A binder for this site had to reconcile two kinds of chemistry: nonpolar side chains that favor burial, and nearby charged and polar groups that need partners if they lose their water. The target was a DUF4411 family protein from Desulfovibrio, and the binder an 86-residue minibinder that faced it with two helices. Nothing was measured experimentally; all structures and binding effects were computational predictions.

Target sequence: MTYILDANFFIEANRFHLPIEQHPAFWSWLANLAVNHTISIPHAVYEELMVGKDAISAWLAPLKADLVNDTAAVTQISRVMAEGYGAIDEVTLEKLRADPWVIAQALAQGRTVVTSEKPGRHTAPHNKKISSVCQCLHIPCQTITAFLWDVRTQLPV

Starting binder sequence: MSESETEAKLREIKELLAELEESAKEDAKEAAKKGKEKKGEEARRRRKAAVRLVKRFMRSYLEYESPSPEAKKKFEKLYKELDEVV

The predicted pose of the binder on its target:
């Protein structure tokens, strides 16, 4: 099984749970998942994370070639906007940042989305979350905890 | 990014453009039959949102990936064509 991670996965892991400087083994393990193509991110998520110029961006930069893979995602973006988000204005579109590209890549590649959100929340167009759109498009979507449980056998010793 | 990856992105954008052109024709036919200008406008807004995301992707791609001048010209041509389907 292969996964698409959103930007919040990395931000929340580093900020609240497993700061890179204090948990280098976890981030090395996560890098190995990128190298073996178990996890992937869209180009837009890469760009969003690089804006921070922090420990996440430093960890991410050498992994770009292994982690960024949005093959065919462009071909799905029209369906994501029409069937997932519906009619939204330009202000709302800007607030979505990289979210539409996470969903487009998952749809194009048959991958599971990992997000911190619970399914079935946030029905308003300007607040639609990745999990709600995934439900609309029948894309598999898992929590961070479920993801870690699924891949636990690949943790470095 | 390699030139083969850049050419693949160009092909993906061309595929999307063809889909949007067909969608615009179908939406116009449907709106005319039912006389529902509102439905036609909503469909156009959805196409416009997709076009805006692809144009943003293309600008960012050109900035971060620095493709060849030849590939850049192809991106710029598709950028203009995307404006024509909204």
């Amino acid at each position: 099984m292969t996964y698409i991670l959103d930007a919040n996965f990395f931000i929340e892991a580093n900020r609240f749970h497993l700061p890179i400087e204090q948990h280098p083994a976890f981030w090395s393990w996560l890098a190995n998942l990128a190298v073996n193509h178990t996890i992937s991110i869209p180009h837009a998520v890469y760009e969003e994370l690089m804006v921070g110029k922090d420990a996440i961006s430093a960890w991410l930069a050498p992994l770009k070639a292994d982690l960024v893979n949005d093959t065919a995602a462009v071909t799905q973006i029209s369906r994501v906007m029409a069937e997932g988000y519906g009619a939204i204005d330009e202000v709302t579109l800007e607030k979505l940042r990289a979210d539409p590209w996470v969903i487009a890549q998952a749809l194009a590649q048959g991958r599971t989305v990992v997000t911190s959100e619970k399914p079935g929340r946030h029905t308003a167009p300007h607040n639609k979350k990745i999990s709600s759109v995934c439900q609309c498009l029948h894309i598999p979507c898992q929590t961070i905890t479920a993801f870690l449980w699924d891949v636990r056998t690949q943790l470095p010793v | 990014m390699s030139e083969s990856e850049t050419e693949a992105k160009l092909r993906e954008i061309k595929e999307l453009l063809a889909e949007l052109e067909e969608s615009a024709k179908e939406d116009a036919k449907e709106a005319a039959k039912k006389g529902k200008e509102k439905k036609g406008e909503e469909a156009r807004r959805r196409r416009k949102a997709a076009v805006r995301l692809v144009k943003r992707f293309m600008r960012s791609y050109l900035e971060y990936e620095s493709p060849s001048p030849e590939a850049k010209k192809k991106f710029e041509k598709l950028y203009k064509e995307l404006d024509e389907v909204v």

Each variant was built from, and compared with, the best design so far, called the working design.

The first variant combined K9R, E12R, V54F and E65A. In helix 1, K9 had formed a salt bridge with target D70, and E12 had hydrogen-bonded to the backbone of target A72. In helix 2, V54 had grazed target V74, I77 and W101, while E65 had bonded to target H43 and K64. With these edits, the binder was predicted to grip far worse. The model could not place it reliably, so crowding or lost polar bonds were only possible explanations.

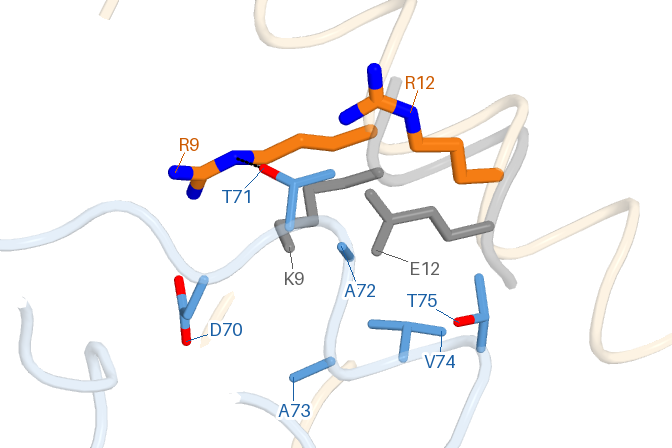
Binder edits E12R and K9R near target D70 through T75, with old side chains gray, new ones orange and target residues blue. Each close-up shows one of several predicted models, with close polar atoms joined by dashes; the text follows the consensus of the predictions, so the two can differ.

Next came E5K in helix 1 and R45V in helix 2. E5 had lacked a steady partner, and R45 had only brushed target A87. By the model's reckoning, this variant was a stronger binder, and it became the working design. V45 settled against A87, K5 grazed target V68, and the binder's Y64 gained a backbone hydrogen bond to target K64. A compact nonpolar side chain plausibly suited the small alanine, though neither edit was tested alone.

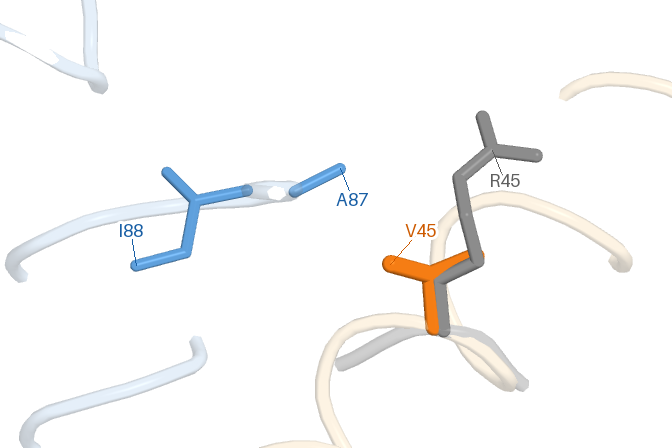
Binder edit R45V beside target A87 and I88.

K5L, L16W, R46E and R52N followed. K5 had lain near target V68, L16 against target V74 and I77, and R46 over target A82, G86 and A87; R52 had paired with target E90. The set was a large predicted loss for binding. No dependable pose emerged. Tryptophan may have been too bulky, or removing two arginines near an acidic patch too costly.

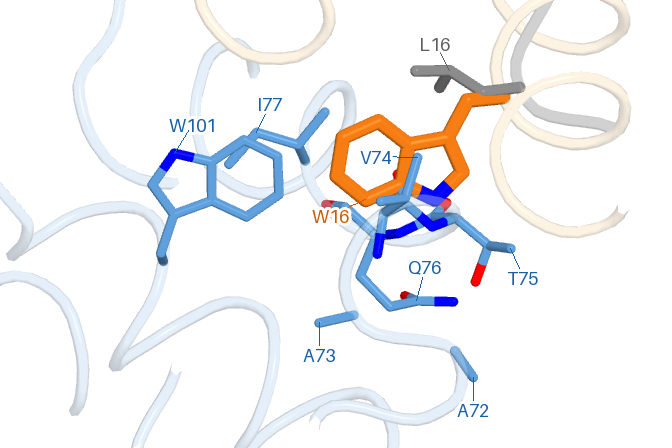
Binder edit L16W, overlaid on the working design's pose, near target V74, I77 and W101.

Another variant carried L20Y, S60G, Y64E and E65L. L20 had skimmed target S78, S60 had hydrogen-bonded to target E47, Y64 had rested on target H43, Y46 and E47, and E65 had bonded to target H43 and K64. When these edits were introduced, the modelled complex was much weaker. Y20 met S78 and E64 took over E65's bonds, but G60 scarcely reached E47 and L65 found no partner. Losing the aromatic ring probably hurt, as might placing flexible glycine in a helix.

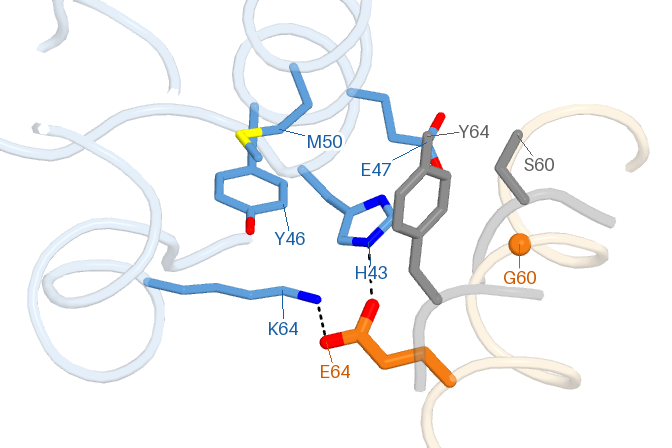
Binder edits Y64E and S60G among target H43, Y46, E47, M50 and K64.

E12Y was then paired with R56Y. E12 had nestled against target A72, V74 and T75, and R56 had formed a salt bridge with target E94. The model said the pair severely weakened the interface. It gave no trustworthy arrangement; a ring may not have fitted at position 12, and tyrosine could not supply R56's charge.

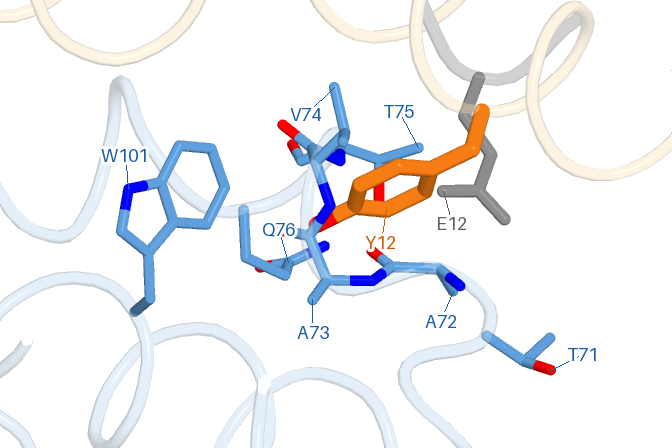
Binder edit E12Y, overlaid on the working design's pose, near target A72, V74 and T75.

R56Y appeared again with E12R, changing the same contacts with target A72, V74, T75 and E94. This variant was predicted to engage the target far less strongly than the working design did. Its placement was again uncertain. The shared R56Y could have explained both results, but so could bulk at position 12.

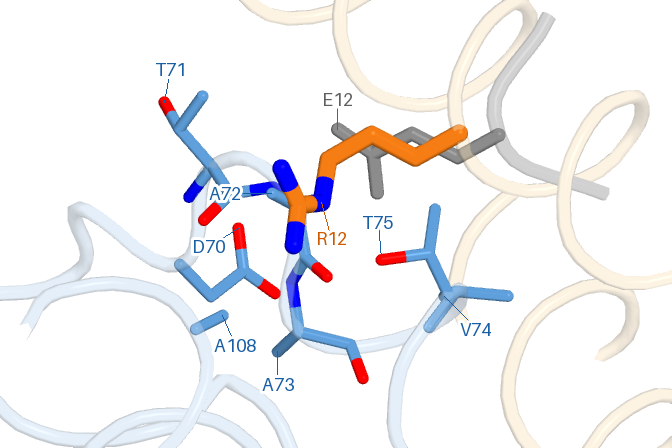
Binder edit E12R, overlaid on the working design's pose, near target D70 through T75.

E42D and V54L altered two light contacts, E42 with target A87 and V54 with target I77 and W101. With these edits, the predicted grip was about the same, and the working design stood. L54 reached target V74, while the binder's E15 and L16 lost contact with target T75 and I77, respectively. Leucine apparently fitted this nonpolar patch, with gains and losses cancelling.

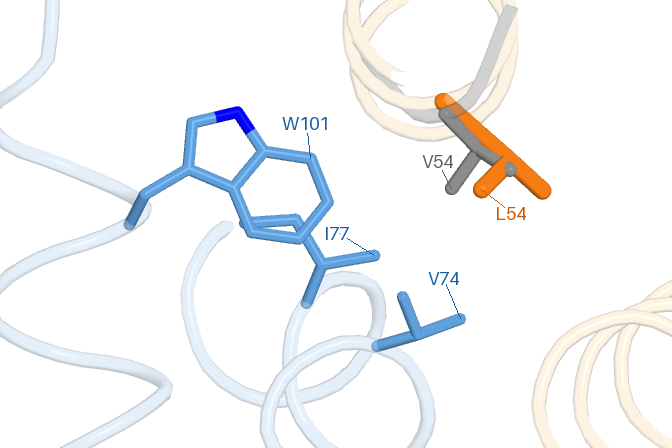
Binder edit V54L beside target V74, I77 and W101.

E12N and Y64D came next, replacing the glutamate bonded to target A72 and the ring lying across target H43, Y46 and E47. By the model's reckoning, this was a weaker binder. N12 bonded to the backbone of target T71, and the binder's K9 lost its bridge to target D70. D64 bonded to target H43 and K64 but sat close to the like charge of E47. Repulsion and lost packing plausibly outweighed the new bonds.

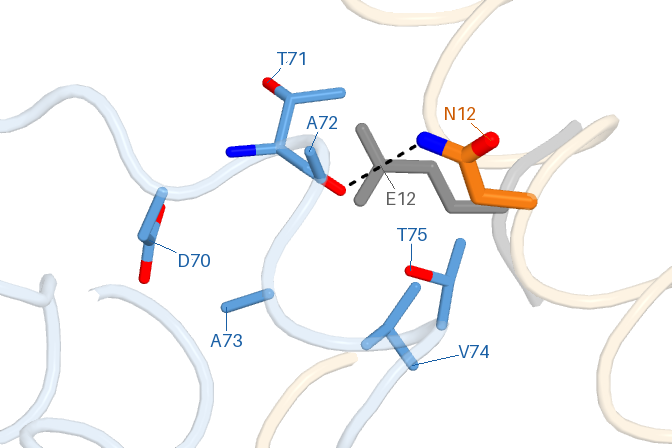
Binder edit E12N beside target D70 through T75.

E19Q and A50E changed residues near target S78, which E19 had grazed and A50 had sat against. The pair was predicted to be binding-neutral and was not kept. Q19 stayed peripheral, while E50 hydrogen-bonded to S78 and touched target M81. The cost of partly burying a charge may have offset that bond.

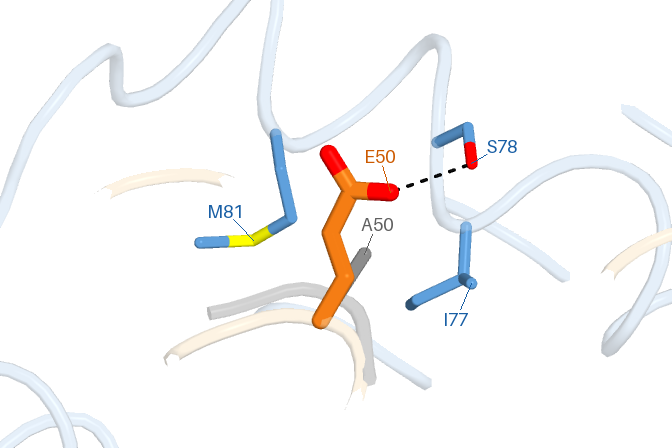
Binder edit A50E beside target I77, S78 and M81.

K9A, R52A, V54A and E65D shortened four side chains. K9, R52 and E65 had bridged to target D70, E90 and K64, respectively, and V54 had brushed target I77 and W101. When these edits were introduced, the computed complex was weaker. All three bridges vanished, A54 lost steady contact, and the binder's L53 left target M81. The shorter side chains probably could not span the gaps.

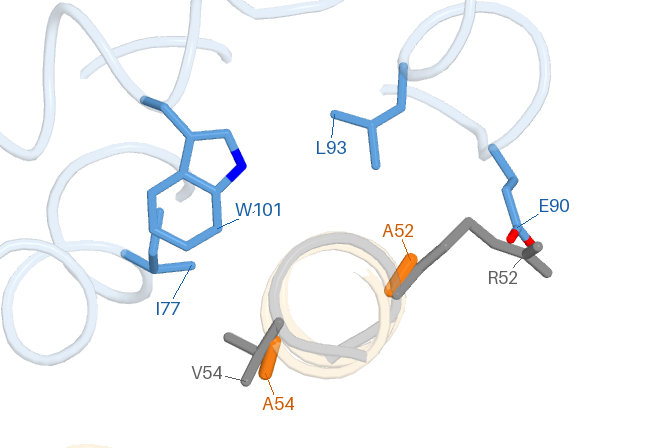
Binder edits R52A and V54A near target I77, E90, L93 and W101.

V54A returned alongside E19L; the old residues had lightly touched target I77 and W101, and target T75 and S78, respectively. The model said these edits weakened the interface. Both replacements made only glancing contacts, and the binder's L16 and F57 slipped off target V74. Since leucine had been tolerated at 54, that position may have needed some bulk to support its neighbors.

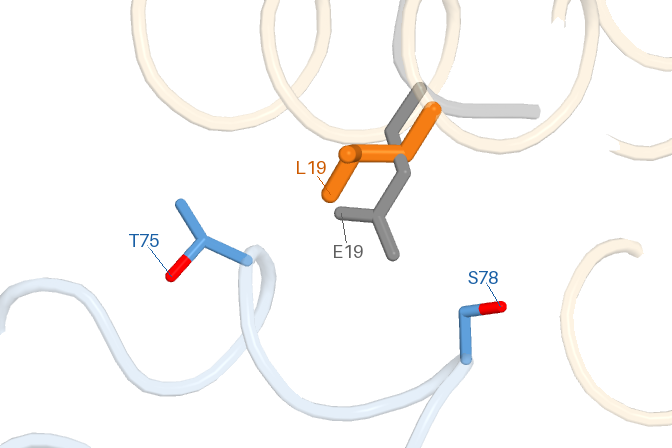
Binder edit E19L near target T75 and S78.

A8E, E12N, A49N and V86P were tried together. A8 and V86 had lacked steady contacts, E12 had bonded to target A72, and A49 had touched target L93. This variant was predicted to engage the target more strongly, and it became the working design. E8 took over the bond to A72's backbone, N12 lay against target V74 and T75, and P86 remained uninvolved. N49 kept L93 and hydrogen-bonded to the backbone of target I88. Satisfying exposed backbone groups probably helped, and E8 might explain why E12N fared better here than before, though no edit was isolated.

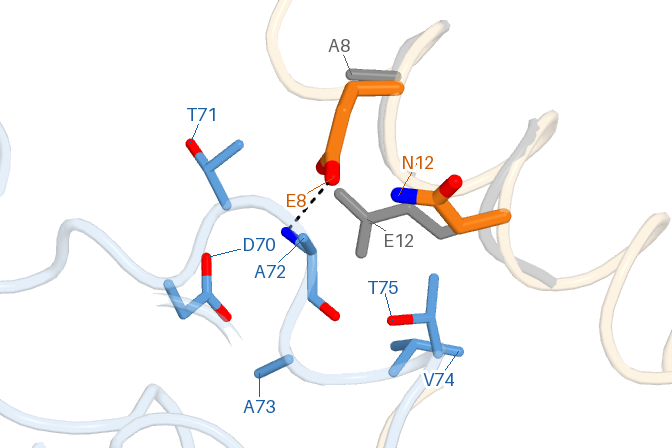
Binder edits E12N and A8E beside target D70 through T75.

E42Y and E65N followed. E42 now rested on target A87, and E65 still bonded to target H43 and K64. With these edits, the binder was expected to grip about the same, so neither was kept. Y42 retained A87 and N65 hydrogen-bonded to K64, suggesting that a neutral polar group could serve at 65. The binder's R56 also lost its bridge to target E94 without evident cost.

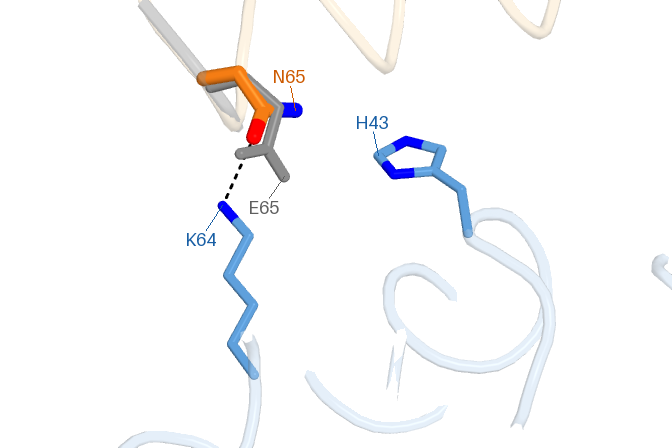
Binder edit E65N near target H43 and K64.

E8M, E19R, E42Y and L53W were then combined. E8 had bonded to target A72, E19 had grazed target S78, and E42 had touched target A87. L53 had been enclosed by target I77, M81, L93, P100 and W101. By the model's reckoning, this was a far weaker binder. No credible pose was found. Tryptophan plausibly overfilled the pocket, although methionine also could not reproduce E8's bond.

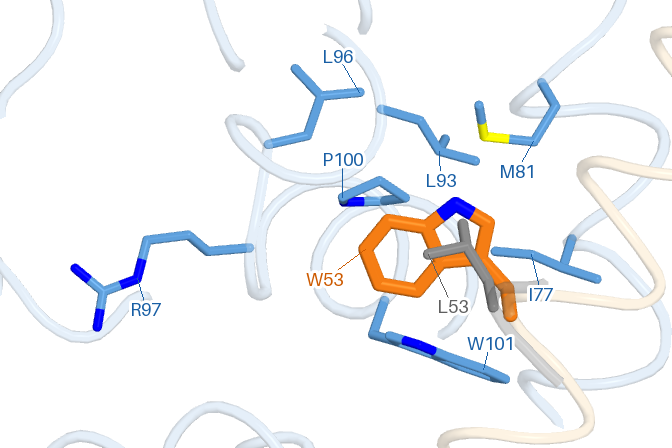
Binder edit L53W, overlaid on the working design's pose, among target I77, M81, L93, P100 and W101.

N49H and S60M replaced two hydrogen-bonding residues: N49 had bonded to target I88, and S60 to target H43 and E47. The pair was a predicted loss for binding. H49 preserved its backbone bond, whereas M60 merely leaned on target H43, A44 and E47, and the binder's Y64 lost contact with target H43 and Y46. Methionine probably left polar groups unsatisfied and disturbed the neighboring ring.

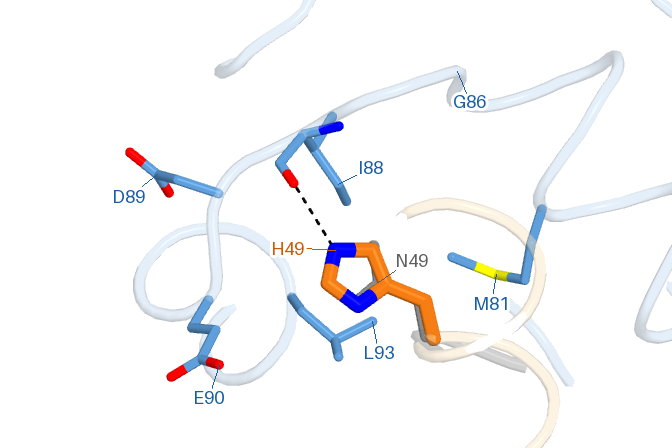
Binder edit N49H near target M81, I88 and L93.

The best design overall therefore carried E5K, A8E, E12N, R45V, A49N and V86P. It had a confidently modelled interface and was predicted to bind far better than the start.

Final binder sequence: MSESKTEEKLRNIKELLAELEESAKEDAKEAAKKGKEKKGEEARVRRKNAVRLVKRFMRSYLEYESPSPEAKKKFEKLYKELDEVP

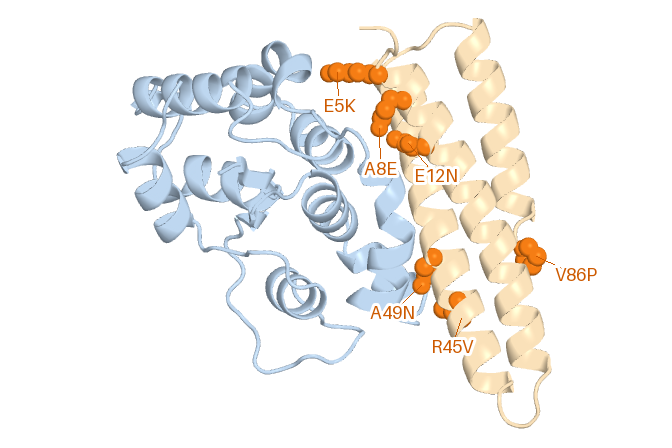
The whole final complex, with the target pale blue, the binder pale orange and side chains that differ from the start as orange spheres.

For this target, the predictions favored a nonpolar center ringed by polar partners, with the caution that edits were always tested in groups. At the center, binder L53 filled the pocket around target M81 and W101, F57 covered target V74, and valine or leucine suited position 54. Binder V45 met target A87, and the ring of Y64 lay across target H43, Y46 and E47. Around these, the favored pattern was binder E8 and N49 bonding to the target backbone, a small polar residue at 60, a polar one at 65, and positive charges at 9, 52 and, less certainly, 56, facing target D70, E90 and E94. The predictions argued against bulky residues at binder positions 12, 16 and 53, alanine at 54, an acid at 64, and removing several salt bridges at once.